Researcher: A phenylalanine on a strand of our target, an SseB N-terminal domain-containing protein, joins two helix leucines in a hydrophobic patch. How do mutations affect a nanobody modelled against it?

The target sequence is: MTATEARNELEAKILEAQEGRITSDDLLQTLMGSQVFMPVQDEKAPVLNVQRSTRAQPLVLSAEEGTPILVLFSSPERAKPFLVDYPGFTGGILESFKWVLQNMGSGYGIMLNPDSEVGFDMEPETVQDLIRQLADSETQH

The starting nanobody is: QLQLVESGGGLVQAGGSMRLSCAASRNIVDDLMGWHRQAPGKQRELVAKILGGVFFYADSVKGRFTISRDNTKNTVYLQMNSLKVEDTAVYYCAAFELDINVEYWGQGTQVTVSS

Co-folded model of the target and the binder:
């Protein structure tokens, strides 16, 4: 059926969820322990590295209602075909999904691996729940 | 046992919108729920699935269709916007019960998009 093979544990869990073999909680907890690639765009000019400037803008799309959707990928290789249509997004950040939740605010949905057979979407409410889970776990030492 | 009953189909002009409903006979919060469709002369194809807070869409409907769920009513919805003649099909609600590996299907509801 699907010609696409999973390339990592996150993608394997996405396929399992698509087939109803695991719960959404299982998939989301795998995501919470995963790295993701977040495409970024320089503002108007190249950003100088490291001395102290980060002006990179993540790829954010709008749903029909105006809801912002953050676009993420399970690897840079999954992003390449999609980013052909977004020429300003020539690079990105490979970071833990937890880092993304800690640094991207709230009120957005997520598309993971759009245009791929190993992708899925989350509404802002689901993303907010994950942010809350992360905040709770960070305060328990 | 799970029974699924679709409603909301009918005739709509291209560019229009329509919302399908699927009433389930029990709580479906833990089930993989979905919509499939079958156009005349074609194989049945996936439209959208929902599993908890995670959503899957066919490429042909992404951005136009939205699957959602109201667990207090045991109901799954398919909001279809920007409808095209190619969306004409019988739409089926489906459920997959993980624990027993069983699929359930509704009877289907006809959606006809006229130009």
């Amino acid at each position: 059926m699907t010609a696409t093979e999973a390339r990592n544990e996150l993608e394997a869990k996405i396929l399992e969820a698509q087939e109803g073999r695991i719960t959404s909680d299982d998939l989301l907890q795998t995501l919470m322990g995963s790295q993701v690639f977040m495409p970024v765009q320089d503002e108007k000019a190249p950003v100088l590295n490291v001395q102290r400037s980060t002006r990179a803008q993540p790829l954010v799309l709008s749903a029909e209602e105006g809801t912002p959707i953050l676009v993420l990928f399970s690897s840079p290789e999954r992003a390449k075909p999609f980013l052909v249509d977004y020429p300003g997004f020539t690079g990105g950040i490979l970071e833990s999904f937890k880092w993304v939740l800690q640094n991207m605010g709230s009120g957005y949905g997520i598309m993971l691996n759009p245009d791929s057979e190993v992708g899925f979407d989350m509404e802002p409410e689901t993303v907010q729940d994950l942010i809350r889970q992360l905040a709770d776990s960070e305060t328990q030492h | 046992q799970l029974q699924l009953v679709e409603s909301g189909g009918g005739l709509v002009q291209a560019g229009g919108s329509m919302r399908l409903s699927c009433a389930a006979s029990r709580n479906i919060v833990d089930d993989l729920m979905g919509w499939h469709r079958q156009a005349p002369g074609k194989q049945r194809e996936l439209v959208a699935k929902i599993l908890g807070g995670v959503f899957f869409y066919a490429d042909s409907v992404k951005g136009r269709f939205t699957i959602s769920r109201d667990n207090t009513k045991n109901t799954v919805y398919l909001q279809m916007n920007s409808l095209k003649v190619e969306d004409t099909a019988v739409y089926y609600c489906a459920a997959f019960e993980l624990d027993i590996n069983v699929e359930y299907w509704g009877q289907g509801t006809q959606v006809t998009v006229s130009s």

Modeller: Every structure and outcome here is a computed prediction, and none comes from an assay. Numbering runs sequentially along each chain, without an antibody scheme, which makes that phenylalanine target F120. Each mutant is made from, and compared with, the baseline, meaning the best nanobody so far.

Researcher: Take V to T at position 54, in the binder's CDR2 loop. The valine rests against target L27, L28 and F120.

Modeller: It scores far below the baseline, with no reliable binding pose. Threonine has nearly valine's shape but swaps a methyl for a hydroxyl, which is probably costly to bury among hydrophobic side chains.

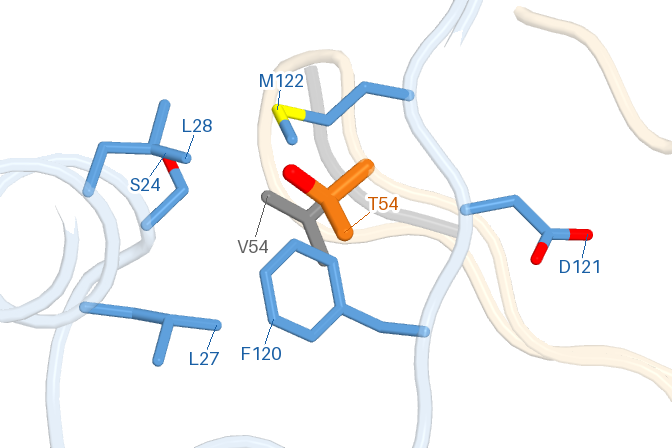
V to T at position 54, overlaid on the earlier pose, with the old side chain gray, the new one orange and target residues including L27, L28 and F120 blue. Here and below, any dashes link polar atoms that lie close in one sampled model; the description keeps to bonds found in a majority of the models.

Researcher: What about K to I at position 49 with F to R at position 55, both in CDR2? The lysine hydrogen-bonds to the backbone of target Q18. The phenylalanine touches target D121 and E123, and bonds backbone to backbone with D121.

Modeller: The pair scores far below the baseline. The binder cannot be placed confidently. Losing either the lysine's bond or the ring's packing could be responsible.

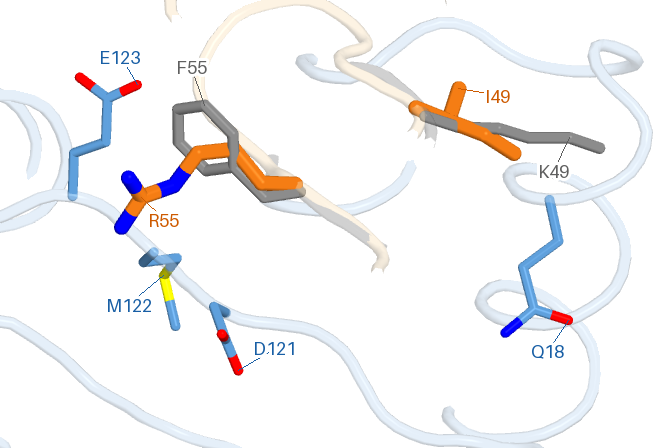
K to I at position 49 and F to R at position 55, with target Q18, D121 and E123.

Researcher: And L to Y at position 51 with F to Y at position 55? That CDR2 leucine contacts target A17, T23 and S24, while the phenylalanine lies along D121 and E123.

Modeller: This also scores far below, without a dependable pose. Tyrosine may be too bulky for the leucine's place, but the two effects cannot be separated.

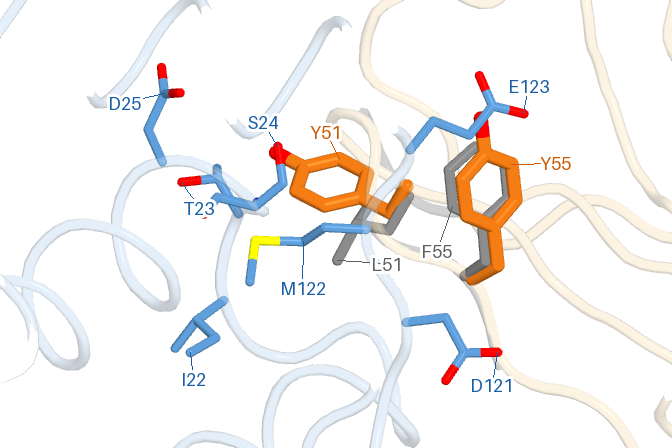
L to Y at position 51 and F to Y at position 55, overlaid on the earlier pose near target T23, S24, D121 and E123.

Researcher: Consider G to A at position 53 in CDR2. The glycine's backbone hydrogen-bonds to target T126.

Modeller: The mutant scores above the baseline and replaces it. Alanine packs against target T126, and its backbone now bonds to S24. Binder K49 also gains packing with target Q18, and binder L98 with target G20. The methyl plausibly fills a small space while making the loop less flexible.

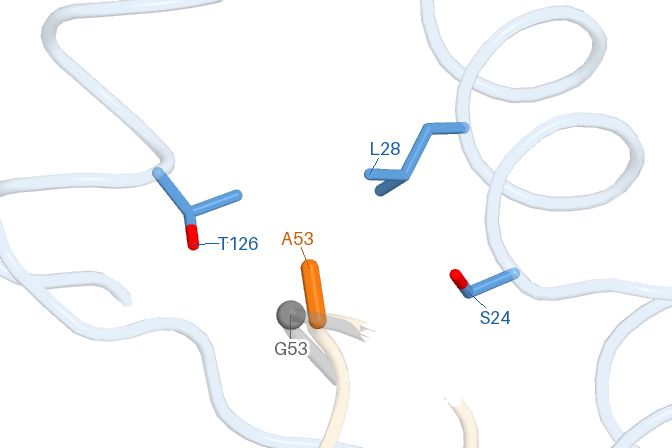
G to A at position 53, with target S24, L28 and T126.

Researcher: With that alanine kept, what does L to E at position 51 do, where the leucine meets target A17, T23 and S24?

Modeller: It scores far below the baseline. No trustworthy pose emerges, probably because a carboxylate must shed water to occupy a spot suited to a nonpolar side chain.

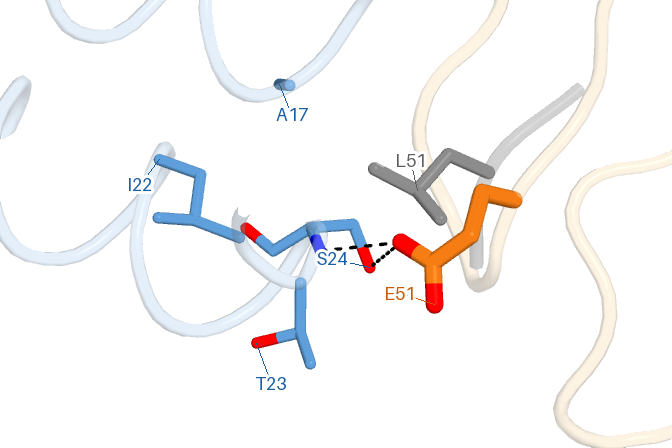
L to E at position 51, with target A17, I22, T23 and S24.

Researcher: How about K to A at position 49 with L to T at position 51? The lysine bonds to and leans on target Q18, and the leucine covers A17, T23 and S24.

Modeller: Together they score far below, leaving the pose uncertain. Both side chains get shorter and may no longer reach the target, though neither can be blamed alone.

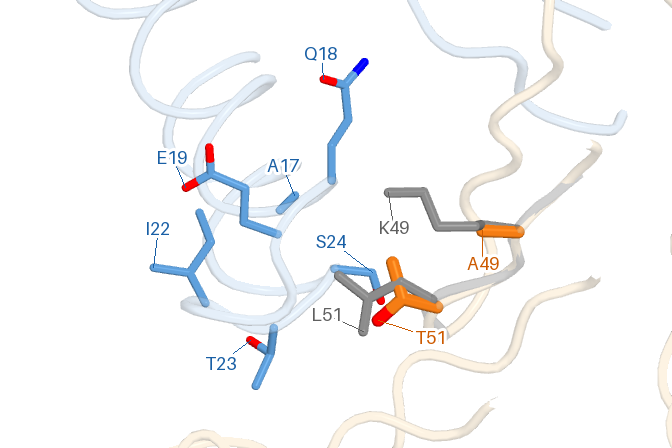
K to A at position 49 and L to T at position 51, with target A17, Q18, T23 and S24.

Researcher: Then F to S at position 56 in CDR2? The ring sits against target A17, Q18 and F120.

Modeller: Serine scores far below the baseline and gives no convincing pose. It is presumably too small and polar to replace a ring that spans the target's helix and strand.

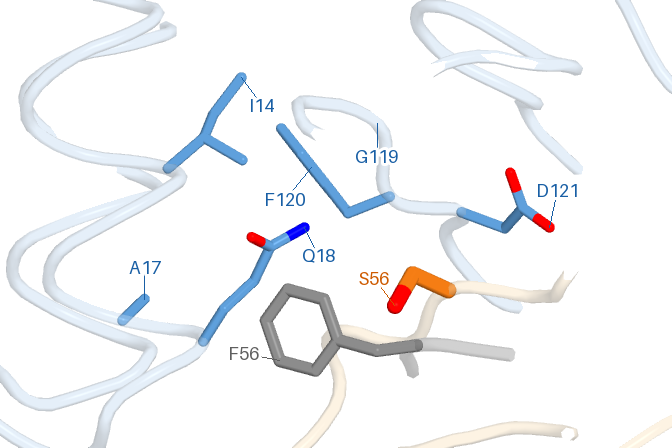
F to S at position 56, with target I14, A17, Q18 and F120.

Researcher: What of A to S at position 53? The alanine touches target T126 and bonds through its backbone to S24.

Modeller: That scores far below, and the binder has no assured placement. The only addition is a hydroxyl, suggesting little tolerance for extra size or polarity here.

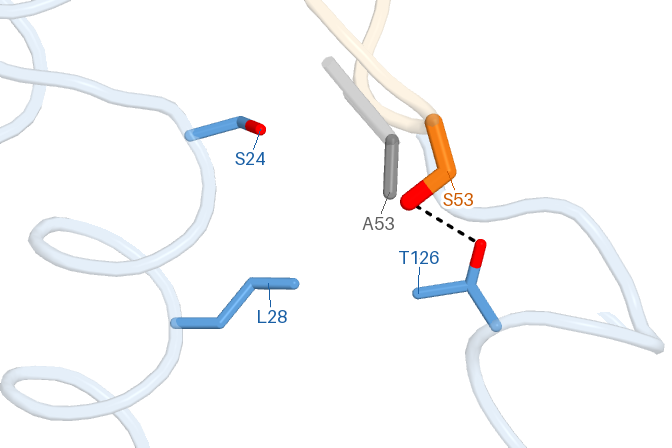
A to S at position 53, with target S24, L28 and T126.

Researcher: Take V to W at position 54 with Y to R at position 57, also in CDR2. The valine now contacts target S24, L27, L28 and F120, while the tyrosine only grazes D121.

Modeller: The combination scores far below the baseline, with no reliable pose. Tryptophan may overfill the valine's space, although the arginine could contribute.

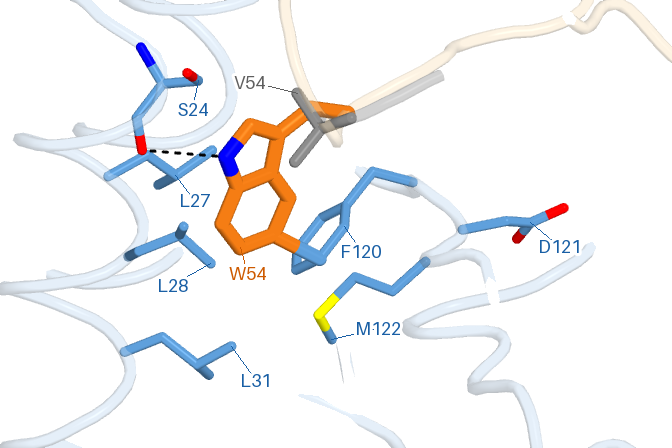
V to W at position 54, with target S24, L27, L28 and F120.

Researcher: And F to Y at position 56, the ring against target A17, Q18 and F120?

Modeller: Tyrosine scores far below phenylalanine. The pose is unresolved, but a likely reason is that the hydroxyl finds neither room nor a bonding partner.

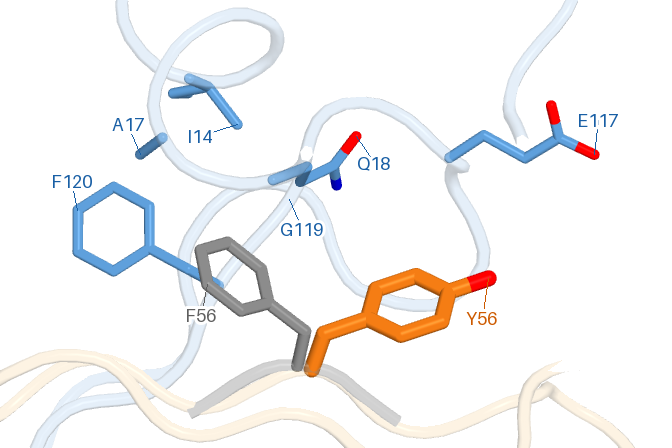
F to Y at position 56, overlaid on the earlier pose near target I14, A17, Q18 and F120.

Researcher: What about Y to P at position 57 with L to R at position 98, in CDR3? The tyrosine brushes target D121, and the leucine lies against G20 and R21.

Modeller: This mutant scores above the baseline, so both mutations carry forward. Proline packs against target D121, and arginine keeps the leucine's contacts. Binder A53 adds a backbone bond to target T126 and binder F55 reaches target M122, while binder K49 loses its packing with target Q18. This comparison alone cannot say which mutation helps.

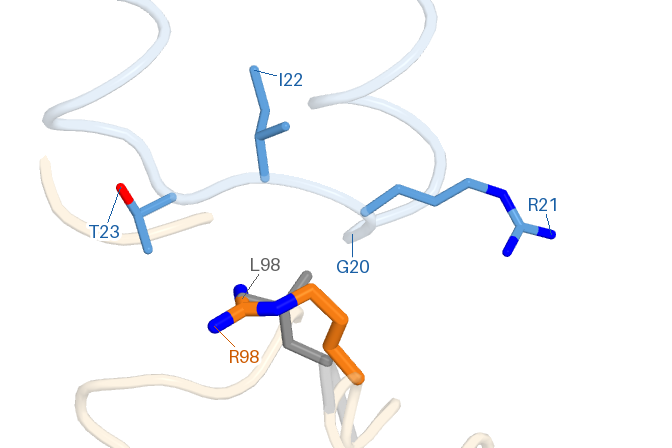
L to R at position 98, with target G20, R21, I22 and T23.

Researcher: On this baseline, how does A to S at position 53 fare? The alanine touches target T126, with backbone bonds to both S24 and T126.

Modeller: Again it scores far below. The pose shifts, serine holds no consistent contact, and binder V54 loses target L27. A poor fit here seems to disturb the neighbouring hydrophobic packing.

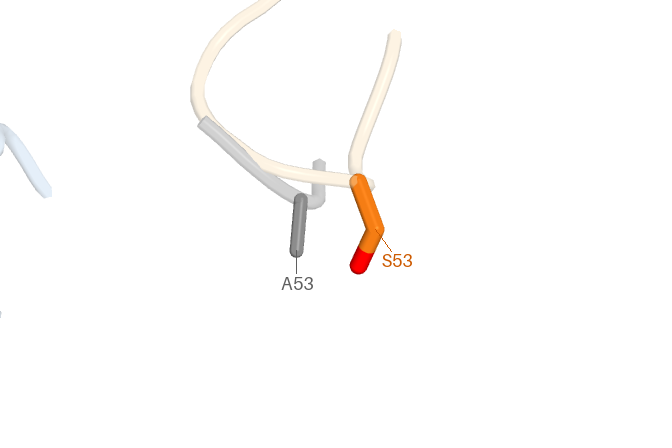
A to S at position 53, with the old binder overlaid on the new pose and no target residue near enough to draw.

Researcher: And R to S at position 98, where the arginine rests on target G20 and R21?

Modeller: It scores below the baseline. Serine hydrogen-bonds to the backbone of target G20, but the arginine's packing is gone. Binder F96 also loses target G20, and binder L51 loses target S24. A longer side chain's coverage appears to be worth more than that bond.

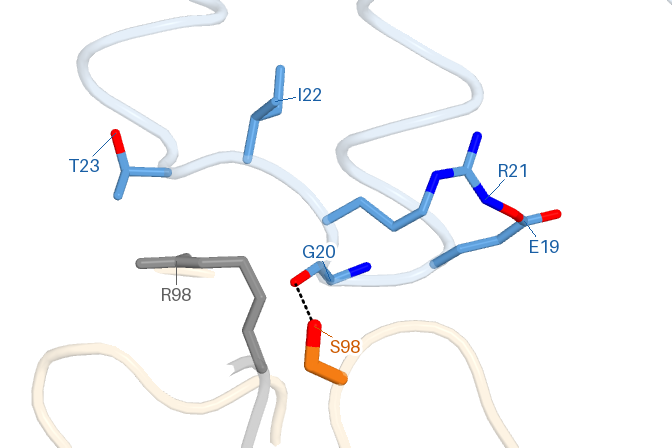
R to S at position 98, with target G20, R21 and I22.

Researcher: Consider P to Y at position 57. The proline sits against target D121.

Modeller: Restoring tyrosine scores above the baseline and is kept. It hardly contacts target D121, but in the binder's framework K62 gains a salt bridge to target D121 and packing with M111, and binder D59 meets target D115. These may outweigh losing the bond from binder A53 to target T126 and the contact of binder F55 with target M122. Only the arginine at position 98 now separates this design from the earlier alanine baseline, so it earns credit of its own.

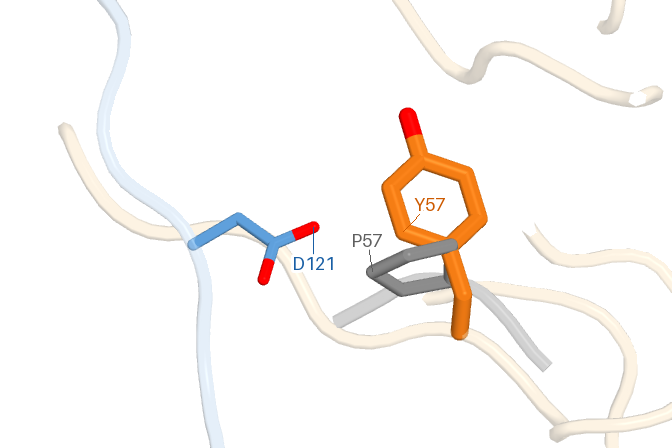
P to Y at position 57, with target D121.

Researcher: What does A to N at position 53 do? The alanine still touches target T126 and has its backbone bond to S24.

Modeller: Asparagine scores far below alanine, without a credible pose. Like serine, it is probably too large or too polar for this spot.

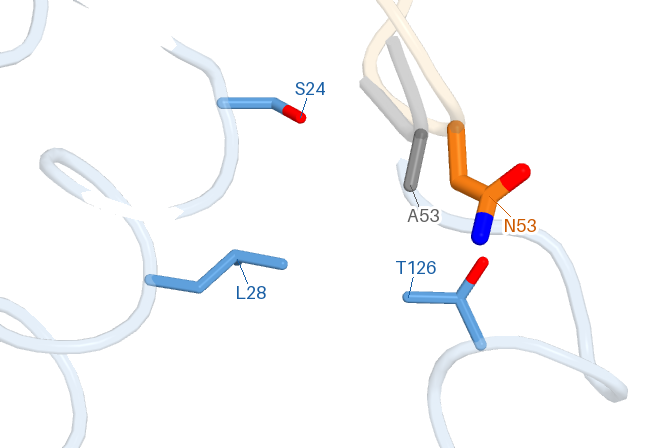
A to N at position 53, overlaid on the earlier pose near target S24, L28 and T126.

Researcher: How about F to N at position 56 with Y to R at position 57? The phenylalanine contacts target A17, Q18 and F120, and the tyrosine skims D121.

Modeller: They score far below the baseline. Asparagine touches target F120 and bonds to the backbone of G119, while arginine forms a salt bridge with D121. Binder K62 trades target M111 and D121 for a salt bridge with D115, which binder D59 stops touching. Binder K49 and F55 gain some packing. The new polar contacts probably cannot repay the lost ring, though neither mutation is isolated.

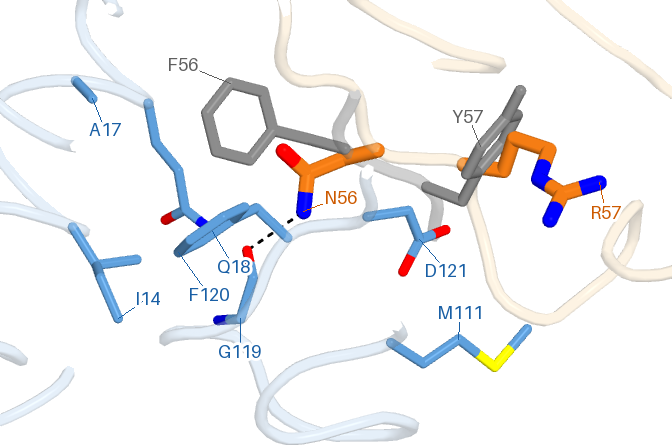
F to N at position 56 and Y to R at position 57, with target A17, G119, F120 and D121.

Researcher: And Y to F at position 57, where the tyrosine just reaches target D121?

Modeller: It scores about level, so the baseline keeps tyrosine. Phenylalanine makes the same glancing contact, suggesting that the hydroxyl matters little.

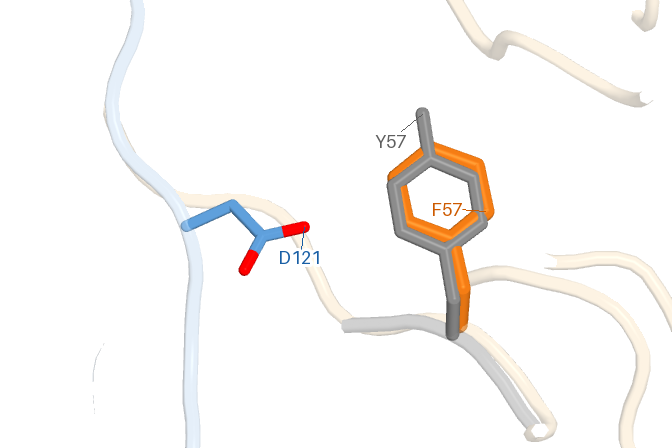
Y to F at position 57, with target D121.

Researcher: What about V to Y at position 54, the valine among target S24, L27, L28 and F120?

Modeller: The mutant scores far below the baseline, with no dependable pose. Alongside threonine and the tryptophan-containing mutant, it suggests that this space suits something both compact and nonpolar.

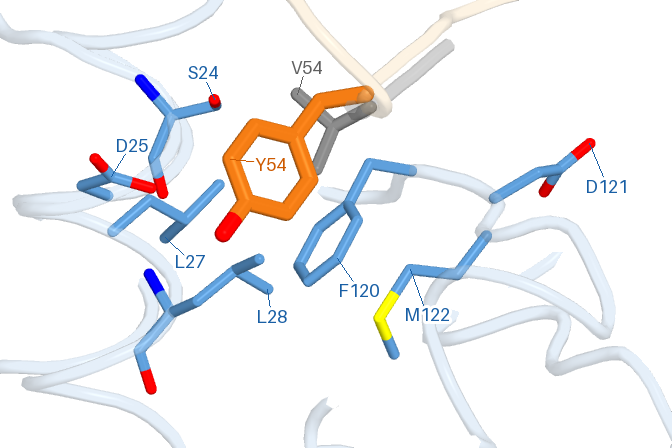
V to Y at position 54, overlaid on the earlier pose near target S24, L27, L28 and F120.

Researcher: Which design ranks highest overall?

Modeller: The one carrying G to A at position 53 and L to R at position 98. It scores far above the start, and its interface is predicted with confidence.

Its sequence is: QLQLVESGGGLVQAGGSMRLSCAASRNIVDDLMGWHRQAPGKQRELVAKILGAVFFYADSVKGRFTISRDNTKNTVYLQMNSLKVEDTAVYYCAAFERDINVEYWGQGTQVTVSS

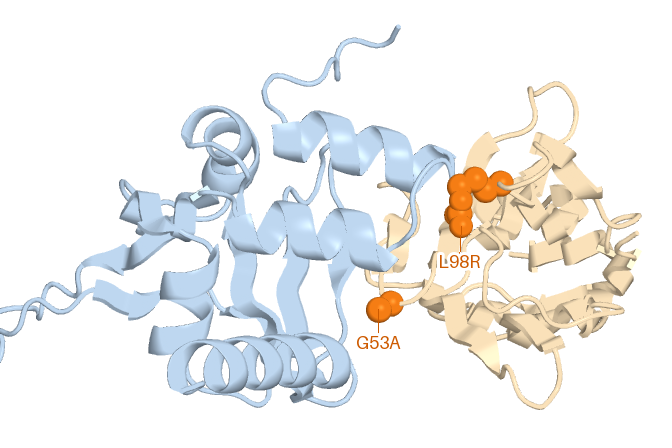
The whole final complex, with the target pale blue, the binder pale orange and the side chains that differ from the start as orange spheres.

Researcher: So what does this target want from a binder?

Modeller: The predictions favor a closely fitted, largely hydrophobic CDR2. That means alanine at position 53 beside target T126, valine at 54 against target L27, L28 and F120, and phenylalanine at 56 across target A17, Q18 and F120. Leucine suits position 51. Binder K49 and F55 hydrogen-bond to the target's backbone and seem worth keeping, although neither is mutated alone.

Around that core, they favor tyrosine or phenylalanine at position 57 and arginine at 98, which lies along target G20, R21 and I22. It forms no salt bridge, so its reach may matter more than its charge. They disfavor a negative charge at 51, polar or bulkier replacements at 53 and 54, and either removing the ring at 56 or adding a hydroxyl to it.